User: The target is an acetyltransferase from Lactobacillales.

Target sequence: MIKKISQMTHTQLDRLMVIWLNSNSDAHEFIGQDYWKSHEVEVRAALPNAEIYVYETEDEILGFIGLIDNYIAGLFVDKAYRGLGIGRQLLAEAKKEKDDLQLQVFVKNTQAVTFYQSQDFAILTTQLDEKTNETELVMTWVKK

Starting minibinder: LRELVRKAFKEIRRIAEERGYRIEPGLYDFVVIYIIAENVRTKSPEEIFELLVEKGYIVPKPKN

Backbone model:
Amino acid sequence: MIKKISQMTHTQLDRLMVIWLNSNSDAHEFIGQDYWKSHEVEVRAALPNAEIYVYETEDEILGFIGLIDNYIAGLFVDKAYRGLGIGRQLLAEAKKEKDDLQLQVFVKNTQAVTFYQSQDFAILTTQLDEKTNETELVMTWVKK
Amino acid sequence: LRELVRKAFKEIRRIAEERGYRIEPGLYDFVVIYIIAENVRTKSPEEIFELLVEKGYIVPKPKN
């Protein structure tokens, strides 16, 4: 079910971009969809250069995690398939090959904060995102 | 290219920490990956750090 993408196809990239936009728009209503849309070109160009694991069924990608080094650039699950353990499985895959992980998550995205805390991430610090005027948590996980 | 981007990102984070900078939070992790990928073959990590500061994706840490 989980697969590391070695060479991202155009079809895979299109699907990841849909999941990325919808997940961020849904989780971050306090920011607005136009913010995420305005960066779509840059994110589309970046995804092939990140370490990407996908959760897929026979027909479709349902979620993905993107990393660079030990940093989680994003973890996204199709809204229709949330609550099925996909996010936990993607994160578990990332944990297999890393001694520690770090990420940033908006404080107002309470579901994501709760999820990461349940996955043994701890709050390291807070920071203000000046472009959105929203507070983010820097969270870290260290392999025991 | 992916490995070059990963190594450059690691060095740029080290430079930022040394100089009291941080990557601006939000979606900019992917945008930073994009900018590194466009420049890693022609610029050093320090030059890319300076470019990221100029573009506003790496910013000084706020005063306490």

Reply: Every structure and binding outcome discussed here is computed, not measured.

User: Take a binder with phenylalanine in place of Leu1, alanine in place of Val5 and glutamate in place of Tyr34. Is that candidate an improvement or a regression?

Reply: A predicted regression, with no reliable placement on the target. Originally, Leu1 and Val5 only graze the target, while Tyr34, in the second helix, rests against target Glu42, Ala45 and Ala46. Glutamate there might repel Glu42, but no single mutation can be blamed. The starting sequence remains the working design.

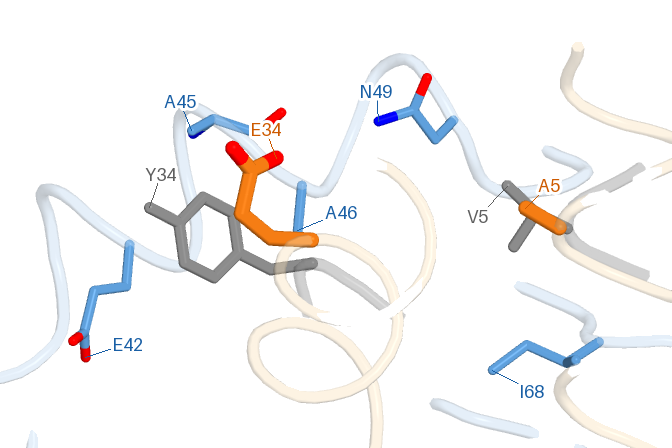
Glutamate in place of Tyr34 and alanine in place of Val5 near target Glu42, Ala45, Ala46, Asn49 and Ile68, with old side chains gray, new ones orange and target residues blue. These views use one predicted model apiece and draw its polar contacts as dashes; only those that persist from model to model count as bonds in the text.

User: With isoleucine in place of Asp29, would the binder hold on more firmly?

Reply: Yes, more firmly, the models predict. In the second helix, Asp29 lies against target Tyr71 and Ala73 and hydrogen-bonds to Tyr71. Isoleucine loses the bond but keeps both neighbours, probably suiting this largely nonpolar spot better than a charge that must shed water. It joins the working design.

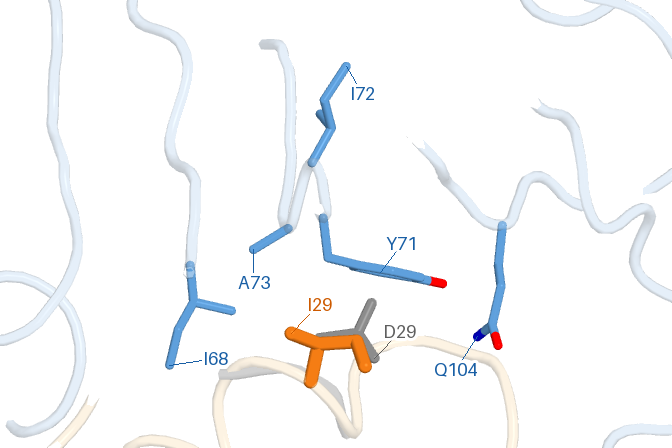
Isoleucine in place of Asp29, with target Ile68, Tyr71, Ile72, Ala73 and Gln104.

User: Say we put glycine in place of Ile23, tyrosine in place of Pro25 and glutamine in place of Gly26. Gain, loss or no real change?

Reply: A predicted gain, and all three are kept. Ile23, in the strand, only brushes target Gln104 and Gln127, whereas Gly23 hydrogen-bonds to both through its backbone. In the following loop, Tyr25 trades proline's contacts with target Gln127, Asp129 and Glu136 for Tyr71 and Gln104. Gln26 gives up a backbone bond to target Glu136 and reaches His28, Gln104 and Phe106. The segment appears to reseat around Gln104, though the credit cannot be divided.

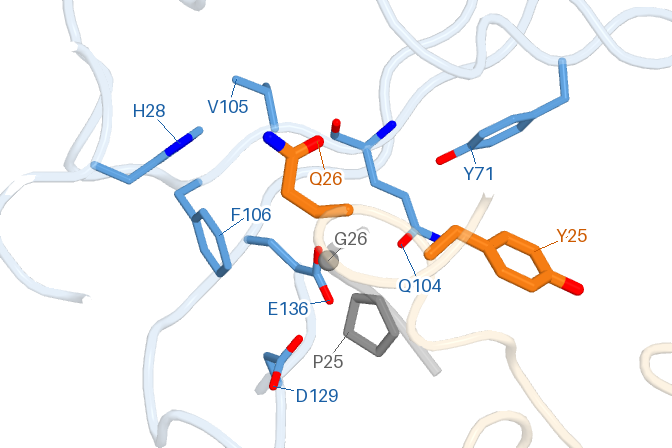
Glutamine in place of Gly26 and tyrosine in place of Pro25, with target His28, Tyr71, Gln104, Phe106 and their neighbours.

User: Is isoleucine in place of Leu27 an improvement or a regression?

Reply: Neither; it is predicted to perform on par. Both versions of this loop residue nestle against target Ile31, Tyr35, Trp36 and Phe106, a patch that seems to accept either shape. Isoleucine loses target Thr132 and adds a backbone bond to Tyr35. Leucine stays.

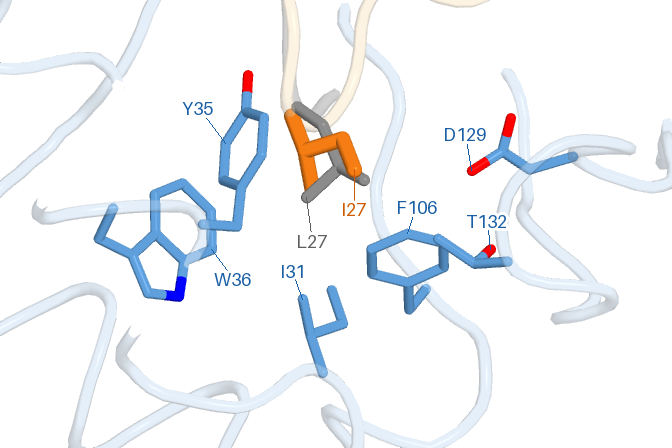
Isoleucine in place of Leu27, with target Ile31, Tyr35, Trp36 and Phe106.

User: Would asparagine in place of Leu1, phenylalanine in place of Gly23 and phenylalanine in place of Tyr25 give a firmer hold?

Reply: No, the modelled hold is about as firm as before. Position 1 still only skims target Asn49. Phe23 keeps the backbone bond to target Gln127 but not to Gln104, and Phe25 stays against Gln104 while losing its own bond there and its contact with Tyr71. New contacts from binder Ile33 and Ala37 to target Asn49 may compensate. None of these mutations is kept.

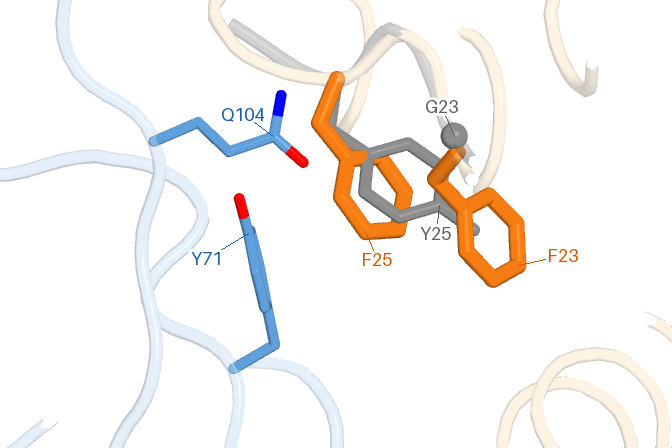
Phenylalanine in place of both Tyr25 and Gly23, with target Tyr71 and Gln104.

User: Suppose we put phenylalanine in place of Ile29. Gain, loss or no real change?

Reply: A predicted loss. The ring adds target Ile68 to the contacts with Tyr71 and Ala73, but the binder's neighbouring Phe30 comes away from target Trp20 and Phe76. The extra bulk probably stops Phe30 from seating fully, so Ile29 stays.

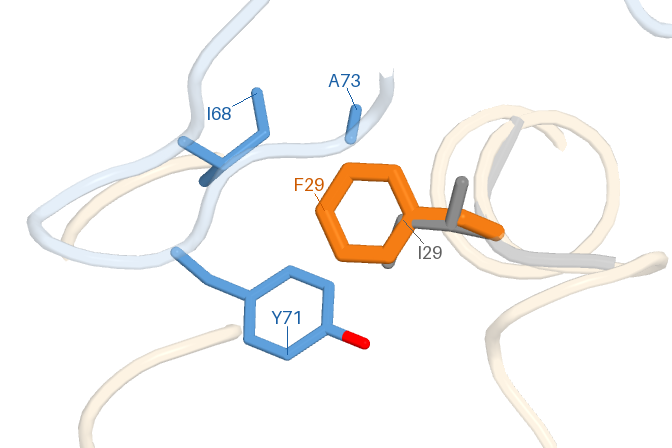
Phenylalanine in place of Ile29, with target Ile68, Tyr71 and Ala73.

User: How does glutamine in place of Phe9 compare with the working design?

Reply: It is a large predicted regression, leaving no dependable bound arrangement. Phe9, in the first helix, covers target Ile68 and Tyr71. A polar amide is a poor substitute for that ring, which likely anchors the helix and is retained.

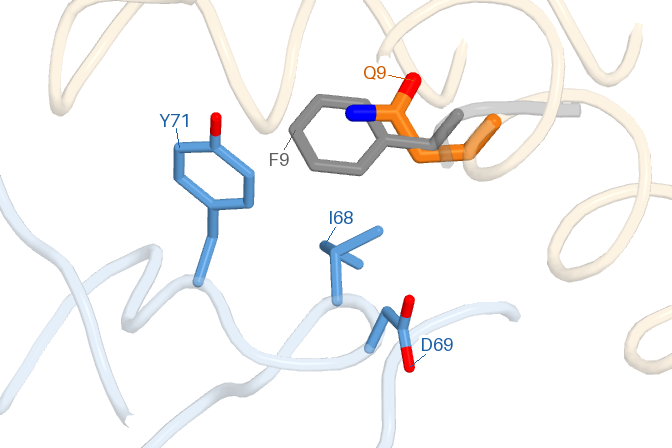
Glutamine in place of Phe9, with target Ile68, Asp69 and Tyr71.

User: With leucine in place of Glu24 and isoleucine in place of Leu27, would the binder grip more firmly?

Reply: Yes, by prediction, and both are carried forward. Glu24, in the loop, hydrogen-bonds to the target backbone but puts its negative charge beside target Asp129 and Glu130. Leucine touches that region only lightly, and binder Tyr28 gains a hydrogen bond to Asp129. Ile27 keeps the same hydrophobic patch and made no difference alone, so relief of charge repulsion is the likely cause.

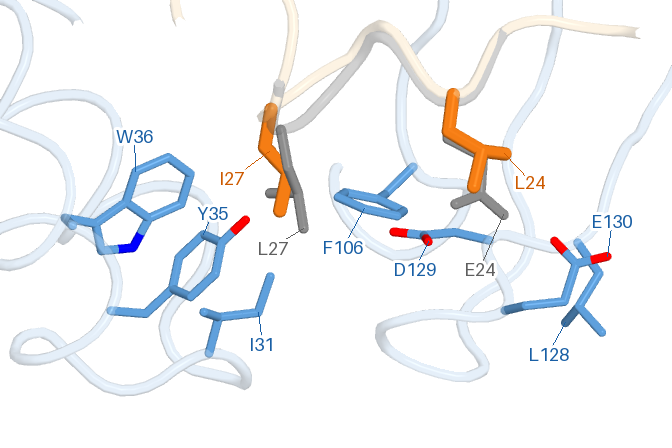
Isoleucine in place of Leu27 and leucine in place of Glu24, with target Tyr35, Trp36, Phe106, Asp129 and Glu130.

User: Say we introduce lysine in place of Tyr25 and leucine in place of Ile27. Gain, loss or no real change?

Reply: A large predicted loss, so neither is kept. Lys25 leaves target Tyr71 and Gln104 to form salt bridges with Asp129 and Glu130, and binder Gly23 loses its backbone bonds to target Gln104 and Gln127. Position 27 keeps its contacts and accepted either residue earlier, so lysine probably does the damage by pulling the loop out of position.

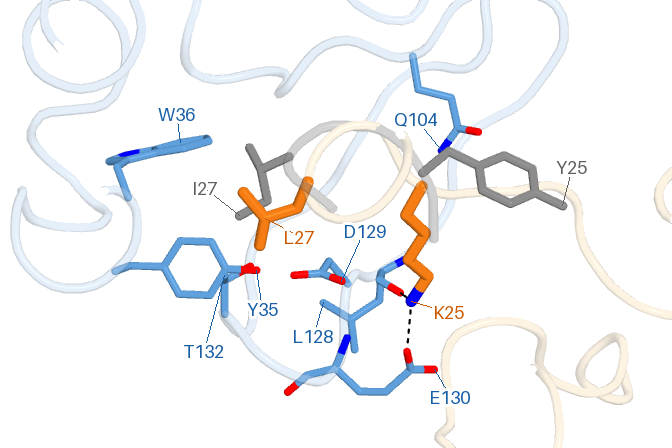
Leucine in place of Ile27 and lysine in place of Tyr25, with target Tyr35, Trp36, Gln104, Asp129 and Glu130.

User: Is asparagine in place of Leu24 better or worse?

Reply: Neither; the predictions put it on par. Asparagine replaces leucine's glancing contacts with a hydrogen bond to target Asp129, while binder Arg22 loses its salt bridge to target Glu130. This suggests that avoiding negative charge matters more here than being hydrophobic. Leu24 stays.

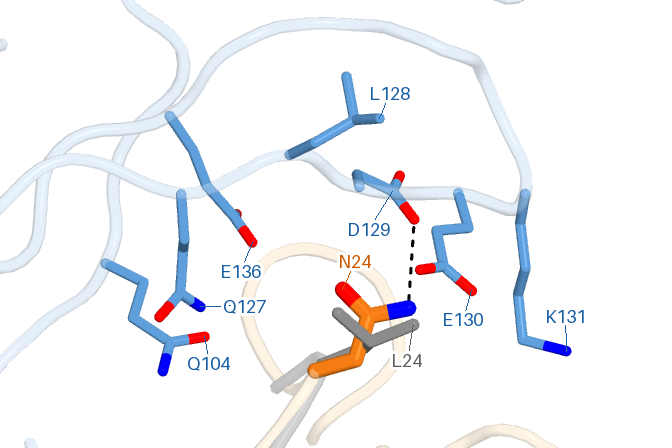
Asparagine in place of Leu24, with target Gln127, Leu128, Asp129 and Glu130.

User: Would lysine in place of Tyr28, leucine in place of Val31 and aspartate in place of Gly56 tighten the hold?

Reply: No, the predicted hold is less firm, and all are dropped. Tyr28, in the second helix, lies against target Tyr35, Asp129 and Lys131, whereas lysine finds no lasting partner. Leu31 adds target Glu42 to valine's contact with His39, and Asp56, in a loop, turns a faint touch on target Lys131 into a salt bridge. Losing the ring may outweigh those additions, but it is not tested alone.

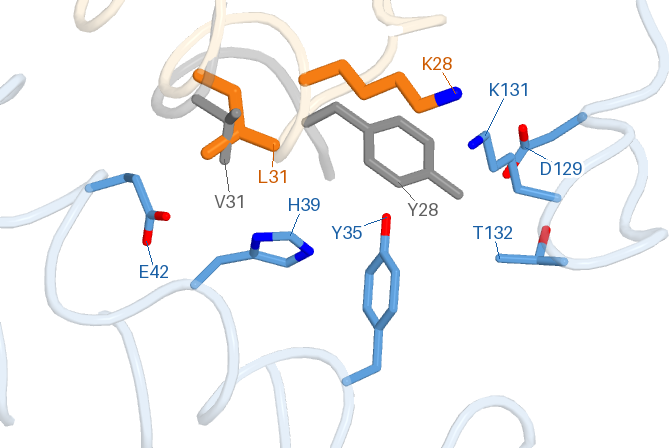
Lysine in place of Tyr28 and leucine in place of Val31, with target Tyr35, His39, Glu42, Asp129 and Lys131.

User: Suppose we use phenylalanine in place of Tyr25 and alanine in place of Gln26. Gain, loss or no real change?

Reply: No real change is predicted. Phe25 still meets target Tyr71 and Gln104, and Ala26 still meets Gln104, Val105 and Phe106, adding Glu136. Both lose their backbone bonds to Gln104. The tyrosine hydroxyl and glutamine amide look dispensable, though the working design keeps them.

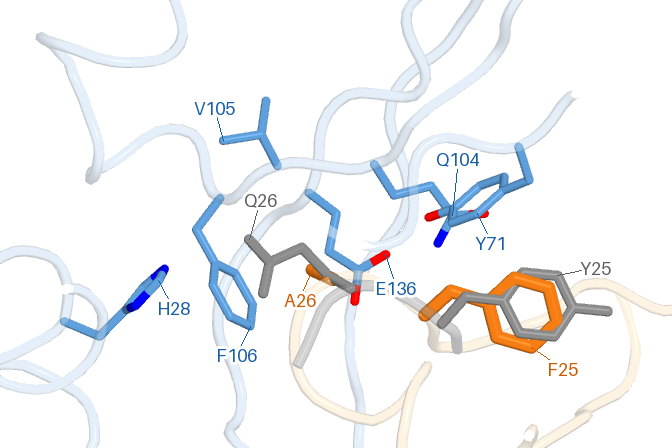
Alanine in place of Gln26 and phenylalanine in place of Tyr25, with target Tyr71, Gln104, Val105, Phe106 and Glu136.

User: Is glutamine in place of Leu1 an improvement or a regression?

Reply: A predicted improvement, and it enters the working design. Leucine at this end of the chain now rests on target Asn49, while glutamine hardly reaches it. The contacts do not explain the gain.

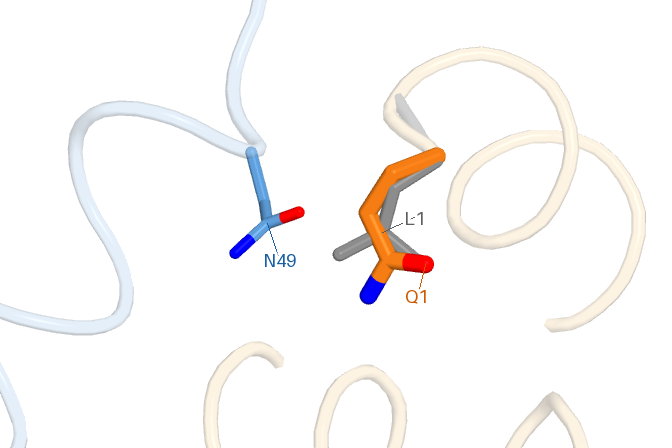
Glutamine in place of Leu1, with target Asn49.

User: With asparagine in place of Arg22, would the binder hold more firmly?

Reply: No, less firmly in the models. From the strand, Arg22 lies along target Gln127, hydrogen-bonds to the Leu128 backbone and forms a salt bridge with Glu130. Asparagine, shorter and neutral, keeps only Gln127, and the backbone bonds of binder Gly23 pass to Leu24. Arginine stays, its reach apparently helping to position this segment.

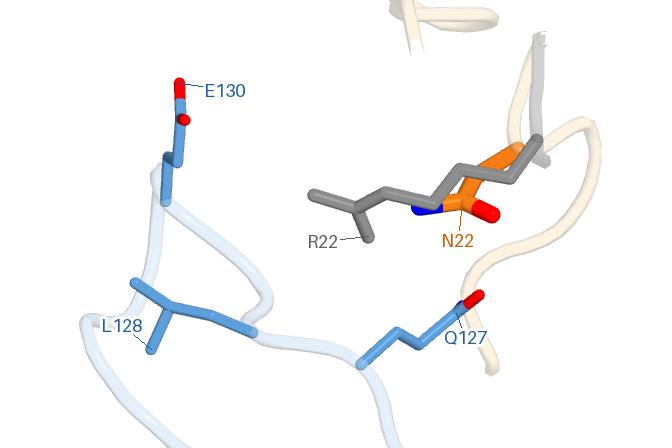
Asparagine in place of Arg22, with target Gln127, Leu128 and Glu130.

User: Say we put histidine in place of Val31. Gain, loss or no real change?

Reply: No real change in predicted binding. This second-helix position swaps contact with target His39 for Glu42, which suggests a tolerant edge of the interface. Valine remains.

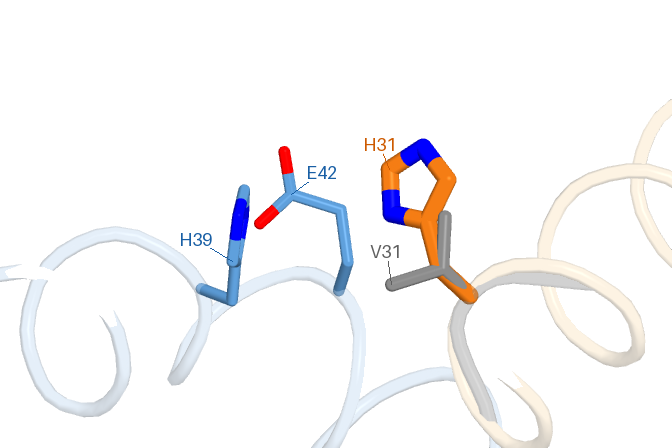
Histidine in place of Val31, with target His39 and Glu42.

User: Does asparagine in place of Lys10 improve on the working design or set it back?

Reply: It is a predicted setback. Lys10, in the first helix, sits against target Asp69. Asparagine keeps that contact and adds a hydrogen bond, but removes a positive charge beside an acid, which may matter more. Lysine is kept.

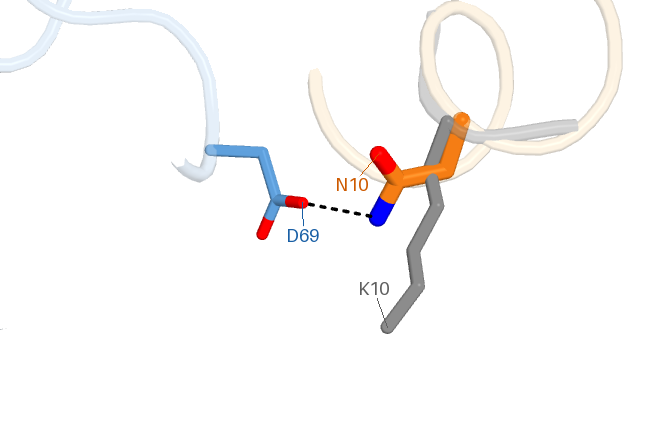
Asparagine in place of Lys10, with target Asp69.

User: Would leucine in place of Gln26 give a firmer grip?

Reply: No, a far weaker one is predicted. Leucine stays with target Gln104 but leaves Val105 and Phe106 for Tyr71, while binder Arg22 loses its links to target Leu128 and Glu130. Since alanine was tolerated alongside Phe25, the trouble is probably leucine's branched bulk displacing the loop, more than the missing amide. Gln26 stays.

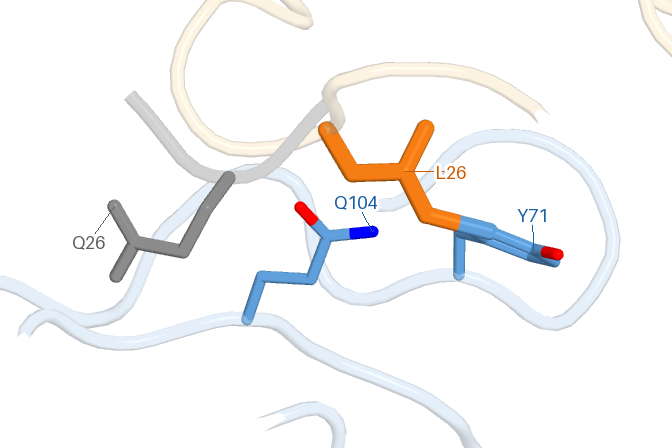
Leucine in place of Gln26, with the old binder laid onto the new pose beside target Tyr71 and Gln104.

User: Suppose we put alanine in place of Arg22. Gain, loss or no real change?

Reply: A predicted loss. Alanine only brushes target Gln127 and reaches neither Leu128 nor Glu130, and binder Tyr25 and Gln26 lose their backbone bonds to target Gln104. As with asparagine, a short neutral residue seems unable to do arginine's job, so Arg22 remains.

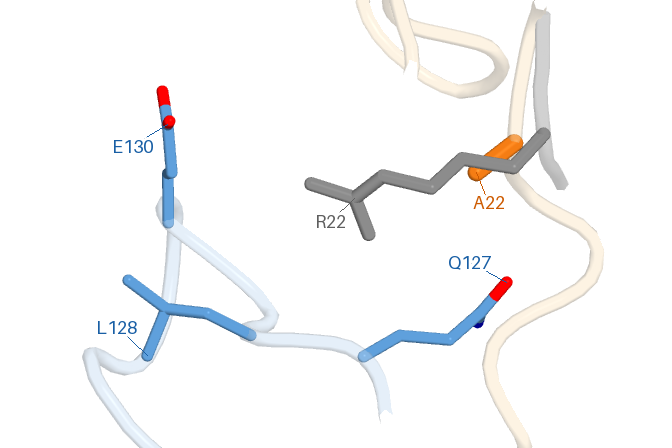
Alanine in place of Arg22, with target Gln127, Leu128 and Glu130.

User: Is leucine in place of Tyr57 an improvement or a regression?

Reply: Neither; it is computed to be on par. Tyr57, in a loop near the chain's end, leans on target Lys131, while leucine makes no persistent contact. That interaction appears to contribute little, and the working design is unchanged.

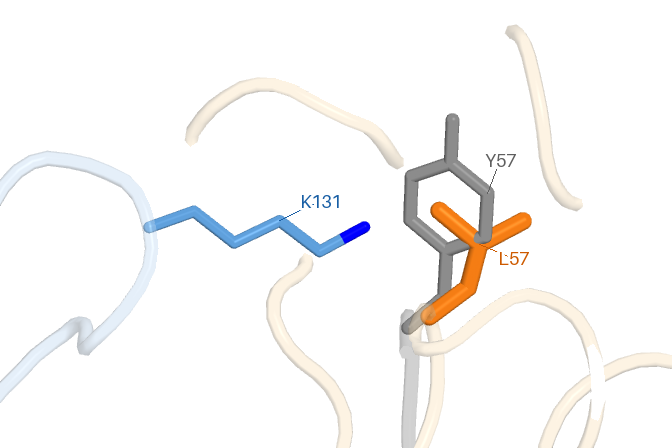
Leucine in place of Tyr57, with target Lys131.

User: Which design is best overall, and what does this target want?

Reply: The best is the working design carrying Gln1, Gly23, Leu24, Tyr25, Gln26, Ile27 and Ile29. It is predicted to bind far better than the start, with a confidently modelled interface.

Final sequence: QRELVRKAFKEIRRIAEERGYRGLYQIYIFVVIYIIAENVRTKSPEEIFELLVEKGYIVPKPKN

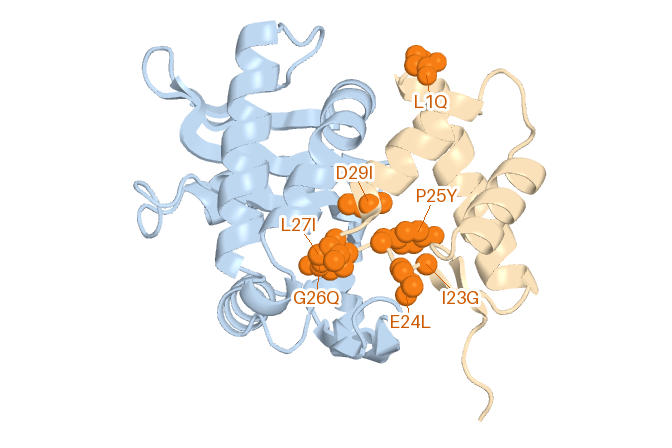
The whole final complex, with the target pale blue, the binder pale orange and side chains that differ from the start as orange spheres.

The predictions favor a hydrophobic centre: aromatic Phe9 over target Ile68 and Tyr71, a medium-sized aliphatic residue at 29 against target Tyr71 and Ala73, and leucine or isoleucine at 27 against target Tyr35, Trp36 and Phe106. Binder Phe30, never mutated itself, appears to need room to reach target Trp20 and Phe76.

Around that centre, they favor arginine at 22 near target Glu130, lysine at 10 beside target Asp69, an uncharged residue at 24, an aromatic ring at 25, and glutamine or possibly alanine at 26. Binder Tyr28 and Tyr34 are worth keeping, though the evidence comes only from combined mutations. Glutamine is preferred at 1 for unclear reasons, while 31 and 57 look tolerant.

They disfavor glutamine at 9, short neutral residues at 22, leucine at 26, charge or excess bulk at 29, and probably acid at 24 and lysine at 25. A new salt bridge or hydrogen bond does not guarantee better predicted binding, especially when it displaces neighbouring contacts.